Q: The target is a catechol 2,3-dioxygenase-like lactoylglutathione lyase family enzyme from Hyphomicrobiales: MADDGRISRRRSVFARNVVHTGYLVGDIERSLRFYEKFGFGIHIRMPMGDAEQNKIGEVVFLALPGDGPRLELQQLFARPVPDAGNARGHIGITIDDMDIALAALVREGITPETPPFRPVKDGATICFFRDPDGHLVELLAGLEL

The starting 65-residue minibinder is: MTPEEQFQALLAEFYSLLDQYQDSDGKDAARLLRMIKAVVKKMSDHSEEYPQFVDKVEKYEIYFG

This is the structural model for those sequences.
């Protein structure tokens, strides 16, 4: 098969999707109450087998209505959640209207950490929130991928 | 100034530059972006001296760090 020399045309033939990202959480019920307000529902919830010495945890995979990846939450009942001052990832959630989303979240007692702003010229308007374990959650209006 | 007051001054400068950046083009946009990155670097330096600001700076470092 001929190659045109442009890097951006090539795509993997073996990888298809990012299917989830995951977080360790200190209290899965607290996290569920938080993420439910963003519209997440439980896709799968299961006990963790004994990956820890005599420890039991839970795993939940959360989904929004779209076909996007799942958010995985893990709680290890007897181990403290590592302080996030470590590797700092975040999730991005696309929304249709920032004003509507902010109003709904504020009504539920969730306040953003930033005002809405546009970090990329002519790009999406974004706003950051913090979950109960300190993970960043980014809302993006005006989708730019 | 207190460390909190110093940080709030950096934030005010950041958002002022960001507002100018949105309305800019060409060489002005490039210059403003360099200035924004410089302010974010000052925020990062501030958080190295005063660790209570590390989490507050993180979101700006994502885009401008």
């Amino acid at each position: 098969m001929a190659d045109d020399g442009r890097i951006s045309r090539r795509r993997s033939v073996f990888a298809r999707n990012v299917v989830h990202t995951g977080y360790l959480v200190g209290d899965i019920e607290r996290s569920l109450r938080f993420y439910e307000k963003f519209g997440f529902g439980i896709h799968i919830r299961m006990p963790m087998g004994d990956a820890e010495q005599n420890k039991i945890g839970e795993v939940v995979f959360l989904a929004l209505p779209g076909d996007g990846p799942r958010l995985e939450l893990q709680q290890l009942f007897a181990r403290p959640v590592p302080d996030a001052g470590n590797a700092r990832g975040h999730i991005g959630i696309t929304i249709d209207d920032m004003d509507i989303a902010l109003a709904a979240l504020v009504r539920e007692g969730i306040t953003p950490e930033t005002p809405p702003f546009r970090p990329v010229k002519d790009g999406a308007t974004i706003c950051f929130f913090r979950d109960p374990d300190g993970h960043l959650v980014e809302l993006l209006a005006g989708l730019e991928l | 100034m207190t460390p909190e007051e110093q940080f709030q001054a950096l934030l005010a400068e950041f958002y002022s530059l960001l507002d100018q950046y949105q309305d800019s083009d060409g060489k002005d946009a490039a210059r403003l972006l360099r200035m924004i990155k410089a302010v974010v670097k000052k925020m990062s330096d501030h958080s190295e001296e005063y660790p209570q600001f590390v989490d507050k700076v993180e979101k700006y470092e994502i885009y401008f760090g």

Where do they meet?

A: Binder helices 1 and 3 lie against target strands carrying F128, R130 and E138, and loops around N86 and from E113 to D122. Residues numbered above 65 here are the target's; the rest are the binder's. All structures and outcomes are computed, not measured.

Q: Each round mutates the template, the best design so far. What does D55S, in helix 3, do to binding?

A: It leaves predicted binding about unchanged, so the template stays. Serine keeps the hydrogen bond from the binder's backbone to target R130 and adds contact with G85, suggesting the carboxylate is dispensable.

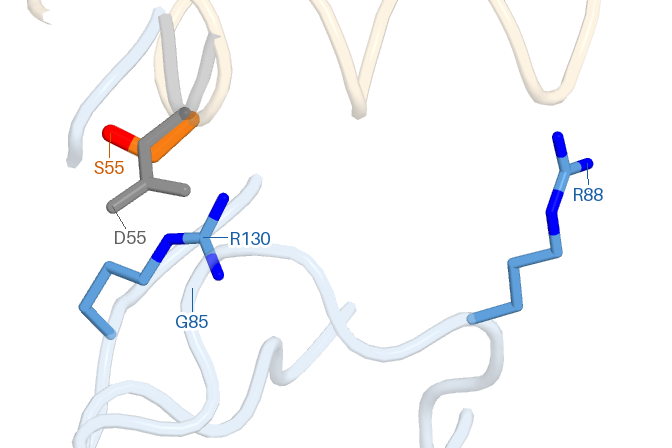
D55S beside target G85, R88 and R130, with the old side chain gray, the new one orange and target residues blue. Here and below, any dashes link polar atoms that lie close in one sampled model; the text counts only contacts that most of the models share.

Q: After D55L, does the binder bind more or less avidly?

A: Less avidly, the prediction suggests. No reliable pose emerges to explain it, but a greasy leucine may suit the polar surroundings of R130 poorly.

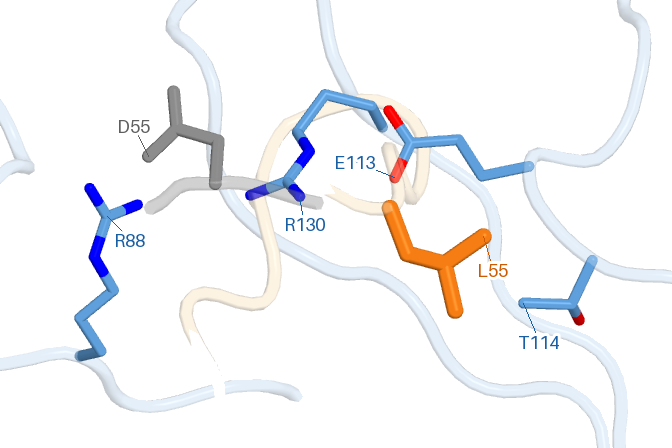
D55L overlaid on the template's pose, near target R88, E113 and R130.

Q: Would Y21D with K59F be worth keeping?

A: No, predicted binding declines. In the template, helix 1's Y21 rests against target K121, and helix 3's K59 forms a salt bridge with E113. The mutations remove that ring and that charge, but the uncertain pose leaves the cause open.

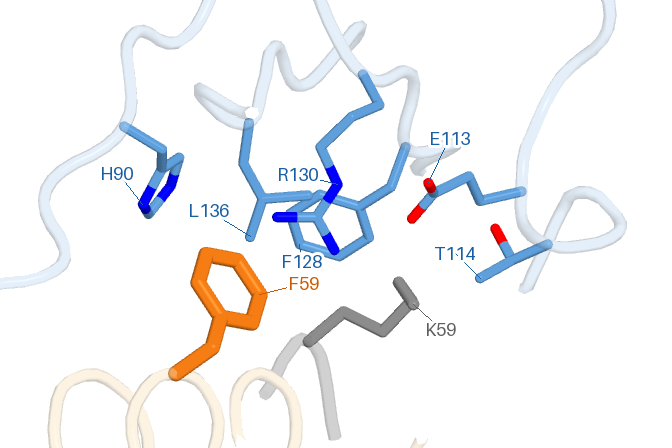
K59F overlaid on the template's pose, near target E113, F128 and R130.

Q: Is F64L worth synthesizing for tighter binding?

A: No, it is predicted to bind worse. F64 ends helix 3 against target P119. Leucine's placement is uncertain, but aromatic rings stack well on proline, which may be what is lost.

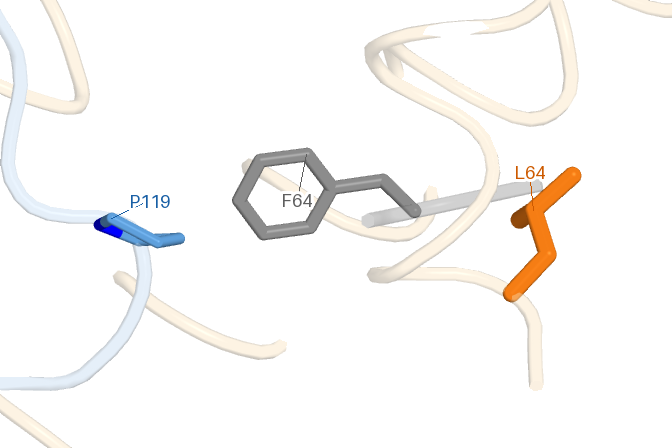
F64L beside target P119.

Q: Is D55N with Y60N predicted to improve on the template?

A: No, it is a step backward, with no dependable pose. Y60 covers target T114 and F117, which a small polar asparagine probably cannot do, though D55N may also contribute.

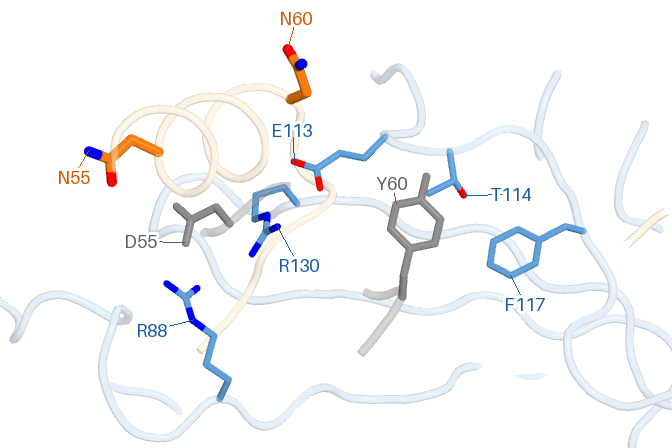
D55N and Y60N overlaid on the template's pose, near target T114, F117 and R130.

Q: What do D55Y, I62L and F64E together do?

A: They impair predicted binding and leave the pose unresolved. They add bulk near target R130, reshape the side chain touching H90 and F128, and replace the ring on P119 with a charge. Any could be responsible.

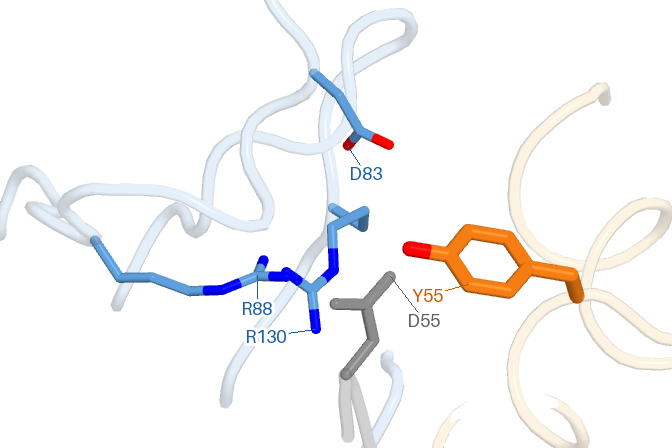
D55Y overlaid on the template's pose, near target D83, R88 and R130.

Q: After Q22N, V54A and F64Y, is binding more or less avid?

A: Apparently neither; predicted binding holds level and the template stands. In helix 1, N22 keeps glutamine's hydrogen bonds to target R118 and K121, while helix 3's A54 only grazes N86. Y64 still covers P119 and adds a hydrogen bond to its backbone, consistent with a ring suiting this position.

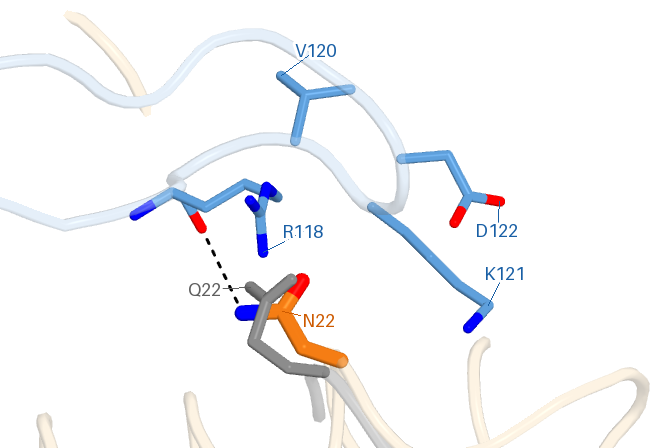
Q22N beside target R118, V120 and K121.

Q: Would K59P, E61K and G65E be worth adopting?

A: Yes, predicted binding improves, and this becomes the template. Proline keeps contact with target T114 and F128, giving up the E113 salt bridge but removing a positive charge near R130. That relief may help, though the mutations share the credit. Neither K61 nor the terminal E65 touches the target steadily.

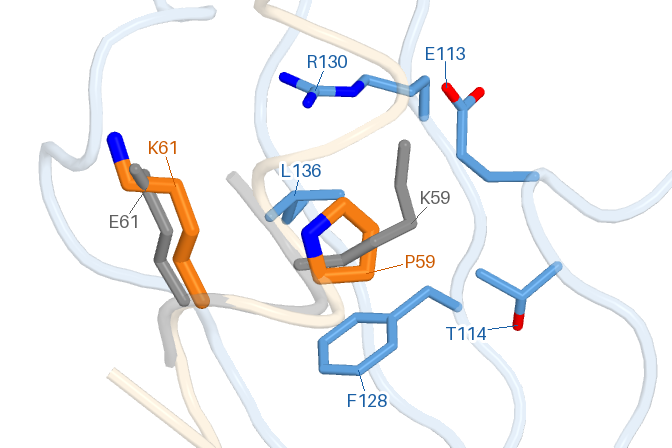
K59P and E61K, with target E113, T114, F128 and R130.

Q: Is a variant with F14I, V54I and P59L worth making?

A: Probably not; predicted binding barely moves. L59 reaches target E113 and L136 as well as T114 and F128, but I62 loses H90 and Y63 loses some contact with E138, so gains may offset losses. I14 drops a faint touch on F117, and I54 just brushes N86.

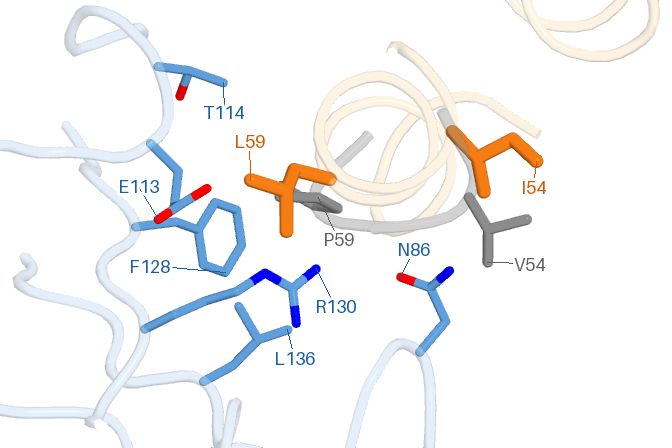
P59L and V54I, with target N86, T114, F128 and L136.

Q: Are Q22K, S24A and Y63E together a predicted improvement?

A: No, they are a large step backward, without a trustworthy pose. The template's Y63 lies among target P119, V120, I126 and F128 and hydrogen-bonds to E138. Glutamate would put a charge in that greasy pocket, beside another acid. K22 could also be repelled by R118 and K121, while loop residue 24 binds K121 through its backbone, which alanine retains.

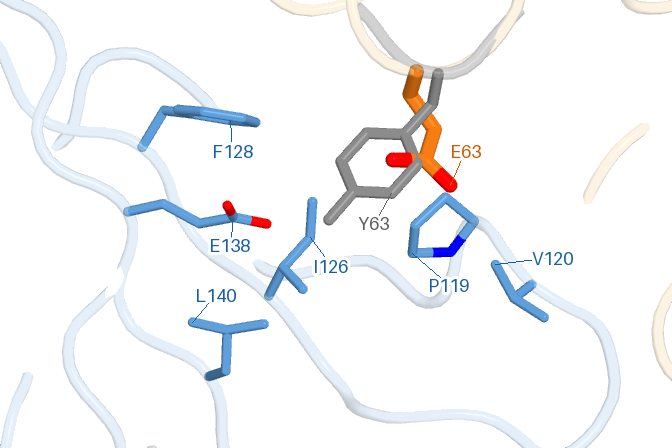
Y63E overlaid on the template's pose, near target P119, I126, F128 and E138.

Q: How do Y21F, D25Y and E58D affect binding?

A: They weaken it in the prediction. F21 still meets target K121, Y25 loses aspartate's slight contact there, and D58, in helix 3, shifts from L136 to R88. E65 gains a salt bridge with R88, while K61 brings a like charge close. These contacts don't clearly explain the decline.

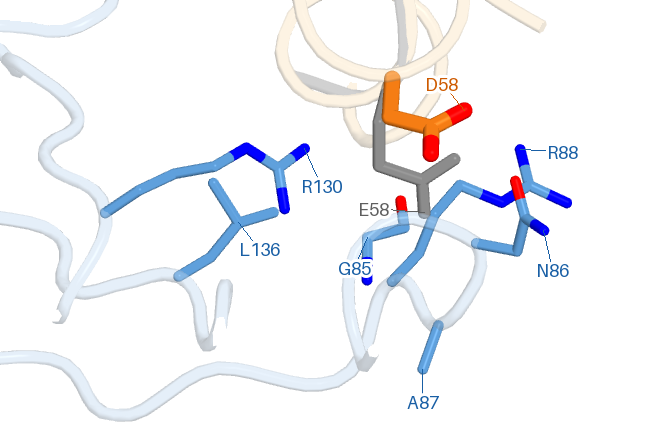
E58D beside target R88, R130 and L136.

Q: After E58T alone, is binding more or less avid?

A: More avid, by prediction, and T58 joins the template. Threonine trades target L136 for N86, while K61 and I62 settle against R88, despite K61's matching charge. A short, neutral side chain may fit this loop better.

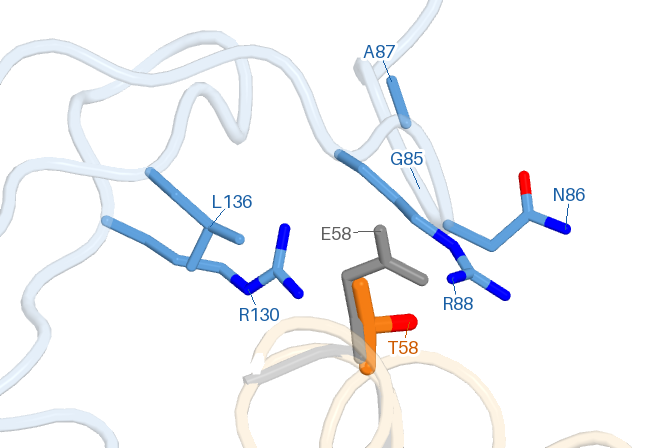
E58T beside target N86, R88 and L136.

Q: Would Y15F with T58Q be worth keeping?

A: No, computed binding falls. F15, in helix 1, keeps tyrosine's contacts with target P115 and F117. Q58 gains hydrogen bonds to R130 and the A87 backbone, yet K61 and I62 lose R88. The longer side chain may hold the helix off that loop, though Y15F could contribute.

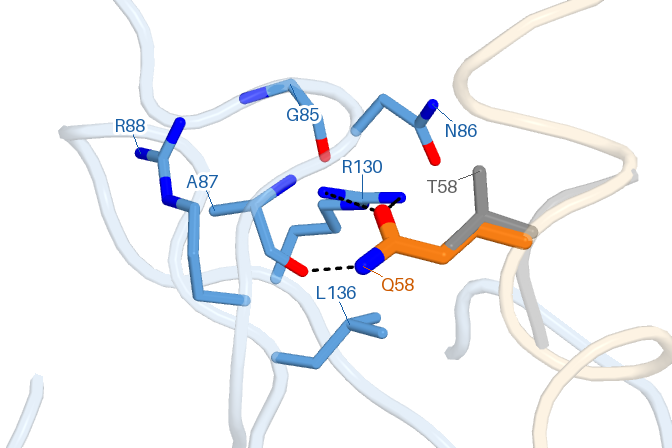
T58Q beside target N86, A87, R88 and R130.

Q: Is Q22E with Y63I worth synthesizing?

A: No, it is expected to bind far worse. E22 loses the hydrogen bond to target R118's backbone, plausibly because a carboxylate cannot donate one. I63 still touches P119, I126 and F128 but has no hydroxyl for E138, and I62 slips off F128. Either mutation could dominate.

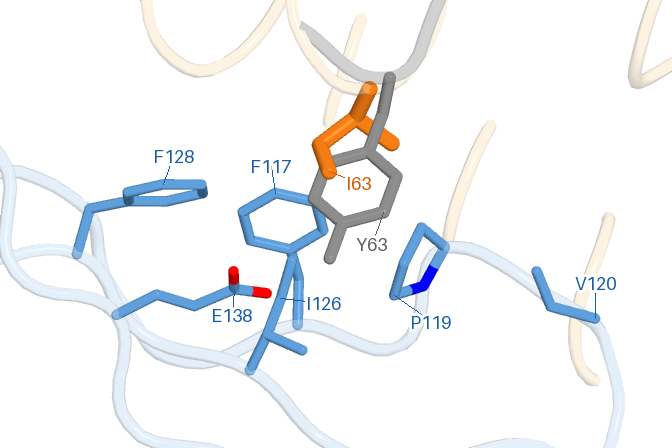
Y63I among target P119, I126, F128 and E138.

Q: Is Q22N with V54A predicted to beat the template?

A: Yes, it is an improvement, and both are carried forward. N22 keeps the hydrogen bond to target R118, and its backbone bonds to K121. The smaller A54 eases off N86, perhaps making room for T58, which now hydrogen-bonds to that residue's backbone and touches R88. The pair gave no gain earlier, but that was with F64Y and on a different template.

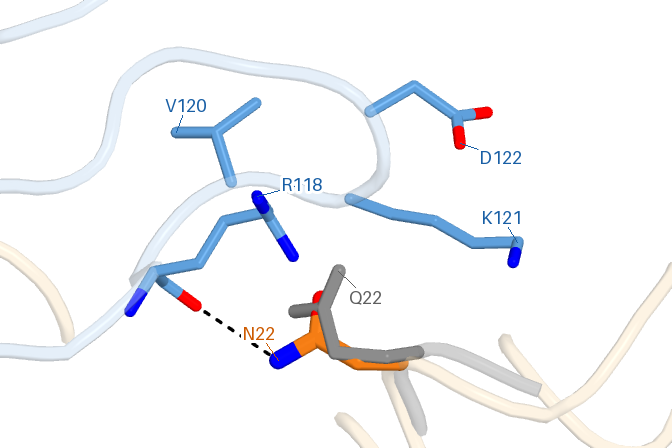
Q22N beside target R118, K121 and D122.

Q: What do T58E and P59A do?

A: They sharply impair predicted binding. E58 forms a salt bridge with target R88 but loses N86, and I62 loses R88. A59 keeps F128 but no longer reaches T114. The new charge pair apparently cannot make up for the lost fit.

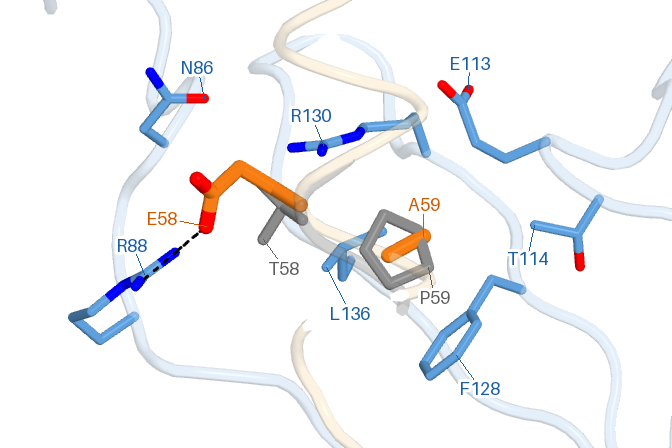
T58E and P59A, with target N86, R88, T114 and F128.

Q: Which design comes out best overall?

A: The one carrying Q22N, V54A, E58T, K59P, E61K and G65E. Its interface is confidently modelled, and its predicted binding is far better than the start's: MTPEEQFQALLAEFYSLLDQYNDSDGKDAARLLRMIKAVVKKMSDHSEEYPQFADKVTPYKIYFE

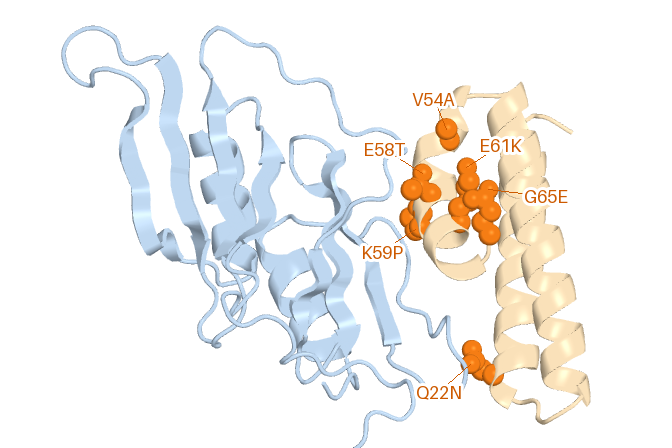
The final complex, with the target pale blue, the binder pale orange and side chains that differ from the start as orange spheres.

Q: What does this target want from a binder?

A: The predictions favor a hydrophobic cover for the target's strands and proline-rich loop. Binder Y15, L18 and Y60 gather around F117, while P59 and I62 meet F128 and a ring at 64 covers P119. Tyrosine at 63 offers both a ring for the pocket and a hydroxyl for E138.

At the edges, they favor an amide at 22 for R118's backbone, with Y21 against K121. Threonine suits 58 beside N86, small polar residues suit 55, and E65 pairs with R88.

They disfavor leucine at 55 or 64 and glutamate at 58. Variants that replace Y63, charge position 22 or shrink 59 to alanine fare worst, though each carries other mutations too. Extra hydrogen bonds or salt bridges do not reliably help when neighbouring contacts are lost.